The starting design is an antibody Fv set against a helix and the neighbouring strand of an acylphosphatase from a Chlamydiota bacterium.

Target sequence: MGGRLYLNKFSEEIQGSLILIGSSMLELHATVHGRVHAIGFRATTCSFAQQMSLKGLVRNKMDGSVEIIAQGKKELLEKLIDKLKSAFDQIEDIEIKYAEPKTSYEGFSISL

Starting design: VH: EVQLVESGGGLVQPGGSLRLSCAASGFTFSFYDIHWVRQAPGKGLEWVGWIETDNGKTDYADSVKGRFTISADTSKNTAYLQMNSLRAEDTAVYYCARKSILDFYWGQGTLVTVSS VL: DIQMTQSPSSLSASVGDRVTITCRASQDVRSFLAWYQQKPGKAPKLLIYSASKLESGVPSRFSGSGSGTDFTLTISSLQPEDFATYYCQQNYKKPYTFGQGTKVEIK

HC and LC denote the binder's heavy and light chains, each numbered sequentially. Every structure here, and every gain, loss or tie in binding, is computed rather than measured.

Along the helix, HC T28, F31 and Y32 gather around target E75, HC D54 forms a salt bridge with target K79, and HC I101 rests against target E78 and I81. LC F32 lies across target K85, I91, E92 and I94, while LC S31 and K53 engage target D93 on the strand. LC R30, Y92 and K93 reach target D89 in a loop. This design is the first reference, and any variant that improves on the reference replaces it.

## Trial 1: HC N55S

For binding to the target, is HC N55S an upgrade or a downgrade? Neither; it is predicted to be a sideways move, and the reference stays. Neither side chain keeps steady contact with the target from this CDR-H2 position, which probably explains the indifference, although HC F31 now touches target K79.

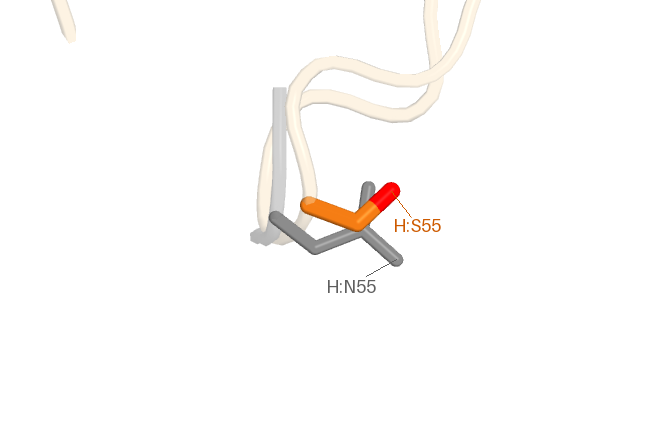
HC N55S has no target residue near enough to draw; close-ups show the old side chain in gray, the new in orange and target residues in blue. The close-ups each come from a single predicted structure, whose polar contacts are dashed; the description keeps to bonds found in a majority of the models.

## Trial 2: LC F32Y

Might LC F32Y be expected to bind more poorly? Yes, far poorer binding is expected. The CDR-L1 phenylalanine lies against target K85, I91, E92 and I94, whereas the tyrosine variant cannot be placed reliably. One inference is that this site has no good place for a hydroxyl at the ring's tip.

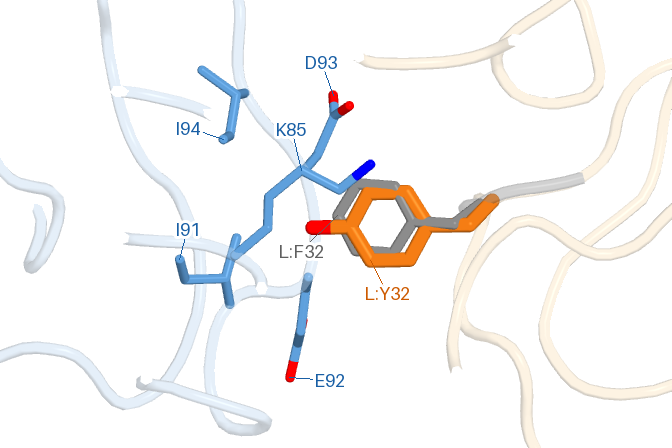
LC F32Y with target K85, I91, E92, D93 and I94.

## Trial 3: HC F104I

How does HC F104I alter the way the binder recognises the target? Predicted recognition improves, and the variant becomes the reference.

Neither residue holds a steady target contact, but its CDR-H3 neighbours change partners. HC I101 gains a backbone hydrogen bond to target D82 and trades contact with target E78 for K85. HC L102 meets target I96, and HC K99 no longer sits near the like charge of target K85. The smaller side chain seems to help indirectly, by letting the loop settle differently.

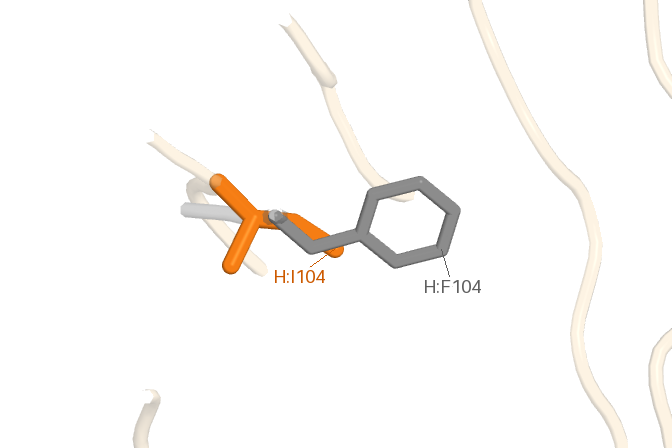
HC F104I, with no target residue close enough to draw.

## Trial 4: HC Y32F

Would HC Y32F bind less well than the reference? No, it is predicted to bind about as well, and it is not kept. Without its hydroxyl, this CDR-H1 ring loses a hydrogen bond to target E78 but lies against both E75 and E78. A new salt bridge from HC R98 to target E78 may compensate.

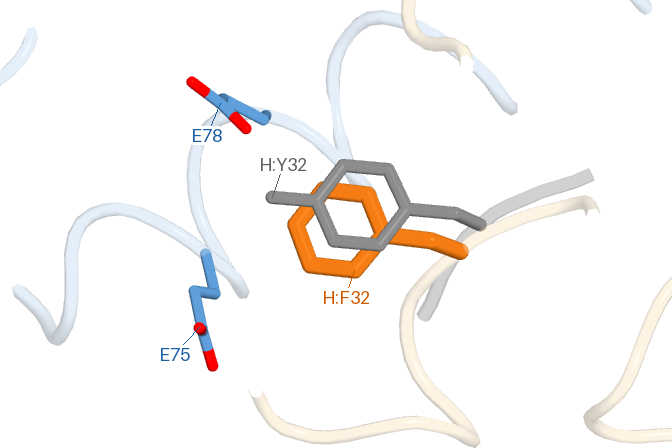
HC Y32F with target E75 and E78.

## Trial 5: LC Y96D

Does LC Y96D weaken or strengthen the binder's grip? It greatly weakens the predicted grip. The CDR-L3 tyrosine only grazes target K85, and aspartate makes no lasting contact, so the contacts do not explain a loss this large. This position commonly helps join the two antibody domains, and a charge there might disturb them.

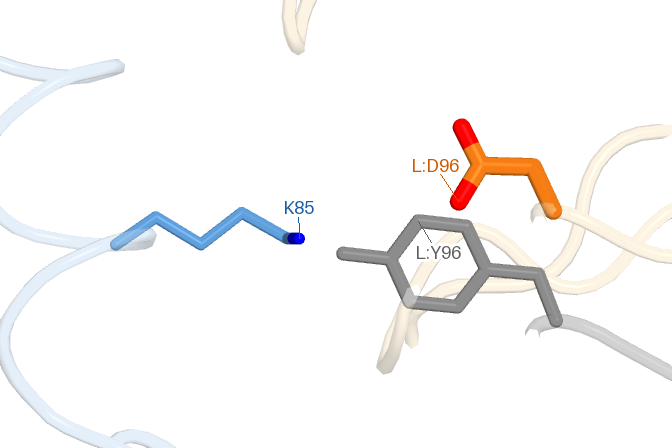
LC Y96D with target K85.

## Trial 6: LC R30Q

Does LC R30Q still hold onto the target as well as the reference? No, it is expected to hold on less well. Glutamine preserves this CDR-L1 position's contact with target E92 but loses arginine's hydrogen bond to the backbone of target D89. Removing a positive charge beside these acidic residues plausibly contributes to the cost.

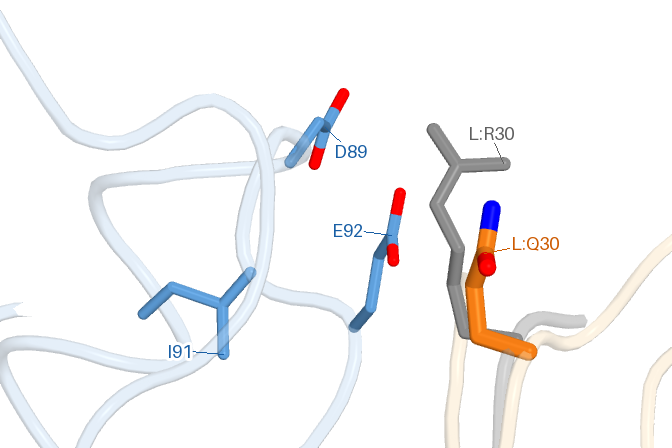
LC R30Q with target D89, I91 and E92.

## Trial 7: HC F31W

Is HC F31W an upgrade or a downgrade for binding? It is a large predicted downgrade. Tryptophan keeps phenylalanine's contacts with target E75 and L76 and adds K73, but its CDR-H1 neighbour HC T28 loses a backbone hydrogen bond to target E75. The bulkier ring may gain surface at the price of unseating the loop.

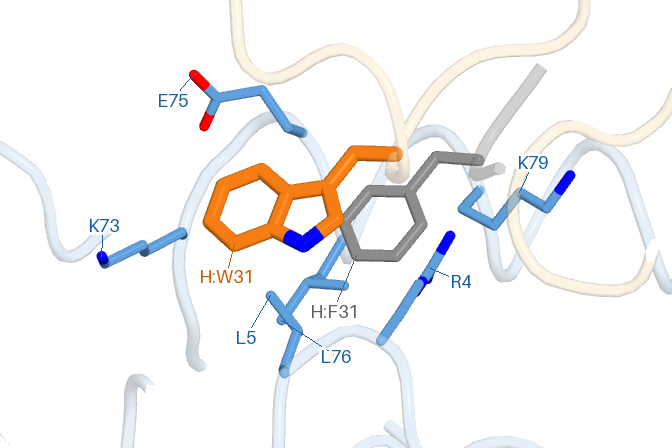
HC F31W with target R4, L5, K73, E75, L76 and K79.

## Trial 8: LC S50H

Might LC S50H bind the target more poorly? Yes, much poorer binding is expected. In CDR-L2, serine only brushes target D93, whereas histidine hydrogen-bonds to it, and the binder shifts.

The new pose brings HC D54 against target K79 and pairs LC E55 with target K9. However, HC L102 leaves target I96, and LC S31 loses its hydrogen bonds to the backbone of target E92. Making room for histidine apparently costs more along the strand than the new contacts repay.

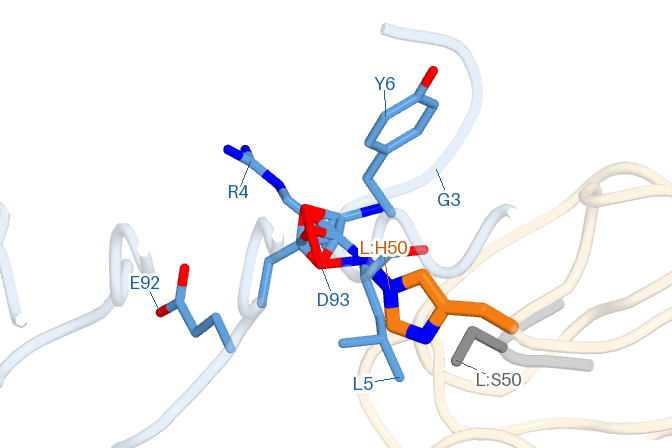
LC S50H, with the old binder laid onto the new pose, near target G3, R4, L5, Y6, E92 and D93.

## Trial 9: LC F32Y

How does LC F32Y alter recognition now that the reference carries HC F104I? Predicted recognition worsens sharply. Phenylalanine here touches target K85, I91 and E92, and the tyrosine variant again has no dependable pose. The change in CDR-H3 does not appear to make the hydroxyl any more acceptable.

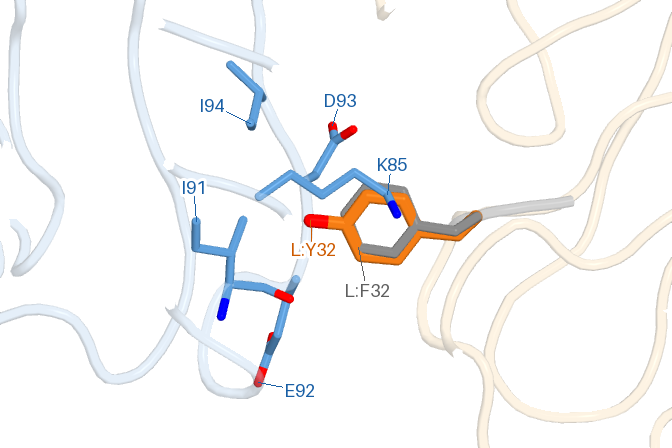
LC F32Y, laid onto the earlier design's pose, with target K85, I91, E92, D93 and I94.

## Trial 10: HC I101F

Would HC I101F bind less well than the reference? No, it is predicted to bind far better, and it becomes the reference.

Both CDR-H3 residues contact target I81, K85 and I94 and make a backbone hydrogen bond to target D82. Phenylalanine gives up packing against D82 and reaches target I96 instead. The larger ring probably fills the hydrophobic patch between helix and strand more completely, shielding its isoleucines from water.

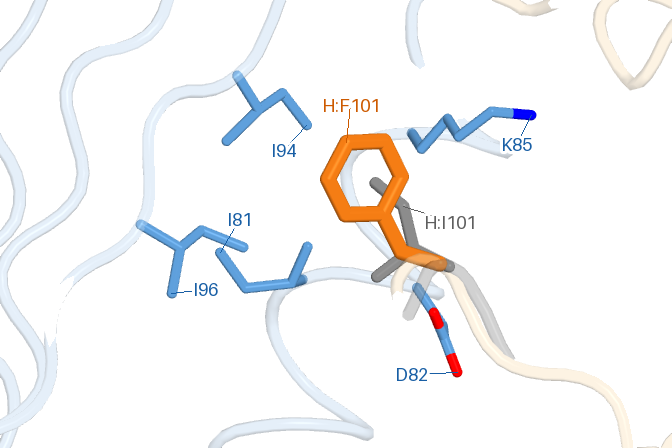
HC I101F with target I81, D82, K85, I94 and I96.

## Trial 11: HC F31D + LC N91L

Does HC F31D + LC N91L weaken or strengthen the grip? The pair weakens the computed grip severely. In the reference, HC F31 rests on target E75 and L76, and LC N91 in CDR-L3 makes a backbone hydrogen bond to target K85. The variant's placement is too uncertain to assign contacts. Aspartate could be repelled by target E75, but neither swap can be blamed alone.

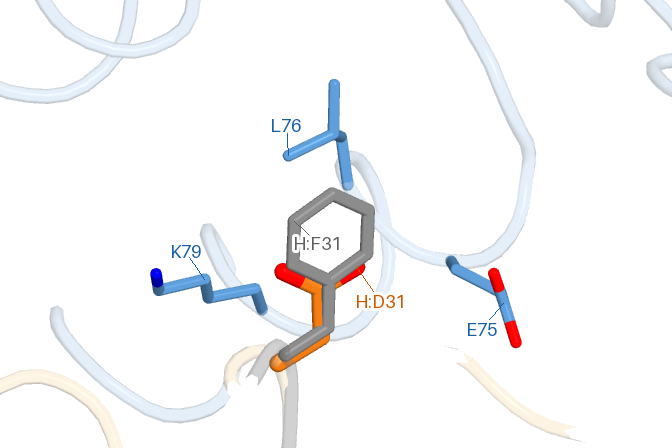
HC F31D, laid onto the earlier design's pose, with target E75, L76 and K79.

## Trial 12: HC S100D

Does HC S100D hold on as well as the reference? No, its predicted hold is far weaker. The CDR-H3 serine makes only glancing contact with target D82, and no trustworthy pose emerges with aspartate. Repulsion is a reasonable guess, since the new carboxylate would sit near target E78 and D82.

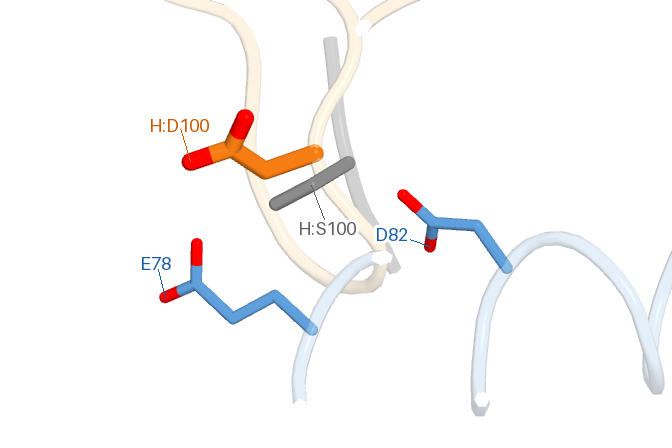
HC S100D, laid onto the earlier design's pose, with target E78 and D82.

## Trial 13: LC R30K + LC E55Q

Is LC R30K + LC E55Q an upgrade or a downgrade? It is a predicted upgrade, and both swaps enter the reference.

Lysine stays against target E92 but lacks arginine's hydrogen bond to the backbone of target D89. LC position 55, in CDR-L2, has no steady target contact before or after. Elsewhere, HC F31 meets target K79 and HC D54 gains a salt bridge with target K83. Unlike glutamine at LC 30, lysine retains the positive charge, while LC E55Q removes a negative one. Both could suit this acidic surface, but their shares cannot be separated.

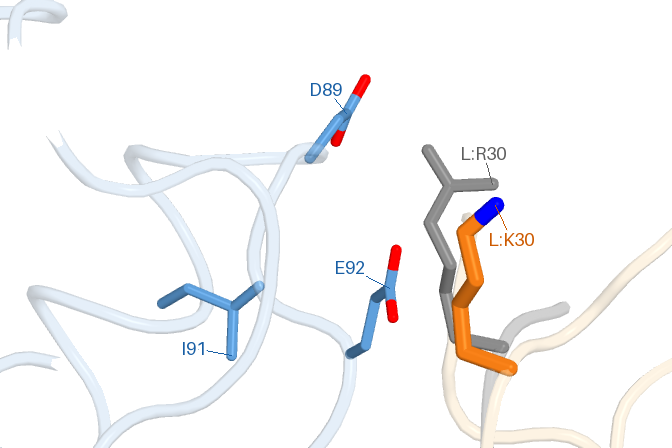
LC R30K with target D89, I91 and E92.

## Trial 14: HC F101V + LC F32W

Might HC F101V + LC F32W bind more poorly? No; predicted binding is similar, and the reference stays.

Valine keeps target I81, K85 and the backbone hydrogen bond to D82, but falls short of I94 and I96. Tryptophan retains target K85, I91 and E92, exchanges D93 for I94, and hydrogen-bonds to the backbone of I91. LC S31 loses its hydrogen bond to target D93. The larger ring may offset the smaller CDR-H3 residue, though neither swap is tested alone.

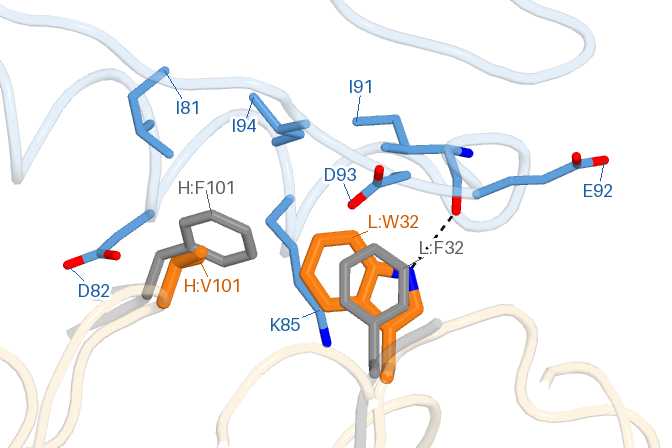
HC F101V + LC F32W with target I81, D82, K85, I91, E92, D93 and I94.

## Trial 15: LC N91E

How does LC N91E alter recognition? Modelled recognition is essentially unchanged, and the swap is not kept. Asparagine and glutamate both make a backbone hydrogen bond to target K85, and the new charge gains no salt bridge. A contact made through the main chain probably depends little on which of these side chains is present.

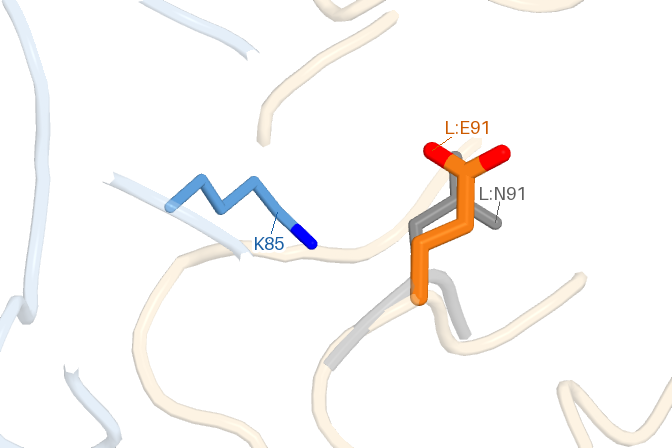
LC N91E with target K85.

## Trial 16: HC L102I

Would HC L102I bind less well than the reference? No, it is expected to bind about as well, so the reference stands. The CDR-H3 leucine rests against target I96, while isoleucine only skims it, and LC K53 loses a hydrogen bond to the backbone of target I94. These losses seem affordable, perhaps because HC F101 also covers target I96.

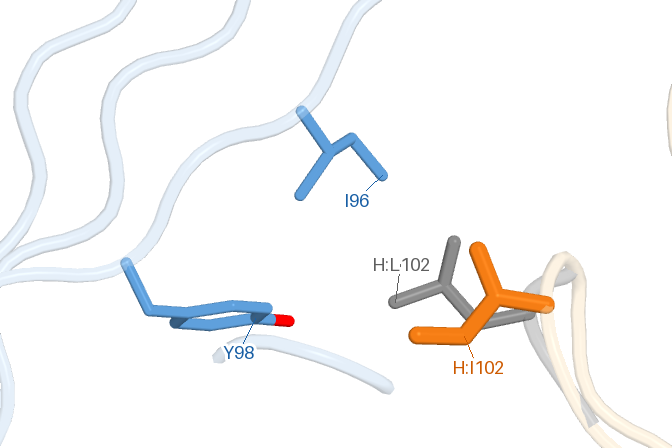
HC L102I with target I96 and Y98.

## Trial 17: LC F32V

Does LC F32V still hold onto the target as well? No, it is predicted to hold on far less well. Phenylalanine covers target K85, I91, E92 and D93, whereas valine scarcely reaches K85, I91 and E92. LC S31 also loses its hydrogen bonds to target E92 and D93. New contacts from HC E52 to target S86 and from LC K93 to target D89 do not compensate. The ring probably both covers the surface and steadies CDR-L1 against the strand.

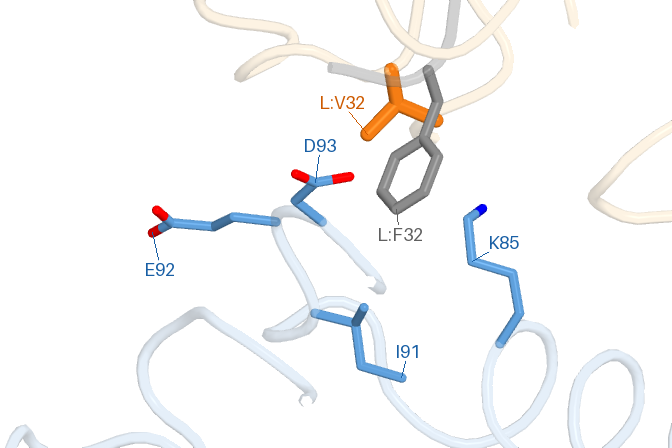
LC F32V with target K85, I91, E92 and D93.

## What this target wants

The best design is the reference from trial 13, carrying HC I101F + HC F104I + LC R30K + LC E55Q. It is predicted to bind far better than the starting design, and its interface is modelled with confidence.

Final design: VH: EVQLVESGGGLVQPGGSLRLSCAASGFTFSFYDIHWVRQAPGKGLEWVGWIETDNGKTDYADSVKGRFTISADTSKNTAYLQMNSLRAEDTAVYYCARKSFLDIYWGQGTLVTVSS VL: DIQMTQSPSSLSASVGDRVTITCRASQDVKSFLAWYQQKPGKAPKLLIYSASKLQSGVPSRFSGSGSGTDFTLTISSLQPEDFATYYCQQNYKKPYTFGQGTKVEIK

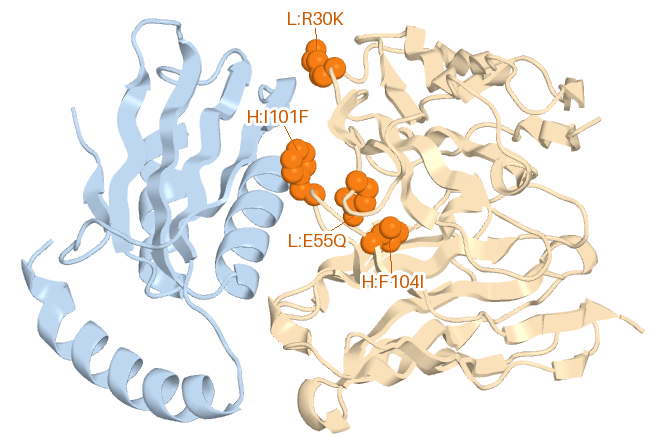
The final complex, with the target in pale blue, the binder in pale orange and side chains that differ from the start as orange spheres.

The predictions favor aromatic rings at HC 101 and LC 32, both meeting target K85. Phenylalanine at HC 101 reaches the hydrophobic patch of target I81, I94 and I96, with leucine or isoleucine beside it at HC 102 and isoleucine at HC 104 apparently helping to seat the loop. Phenylalanine at LC 32 covers target I91 and E92, next to the hydrogen bonds from LC S31 to the strand. Tyrosine and valine fare badly there, and tryptophan is tolerated in the one pairing tried.

Around this core, the predictions favor phenylalanine at HC 31 against target E75 and L76. The best model also matches charges, with HC E52 and D54 facing the helix lysines of the target, K79 and K83, and LC K30 and K53 facing target E92 and D93. HC 32, HC 55 and LC 91 each tolerate the single swap tried.

The predictions argue against aspartate at HC 100 or LC 96, glutamine at LC 30, and extra bulk at HC 31 or LC 50, where new contacts come with the loss of existing backbone hydrogen bonds.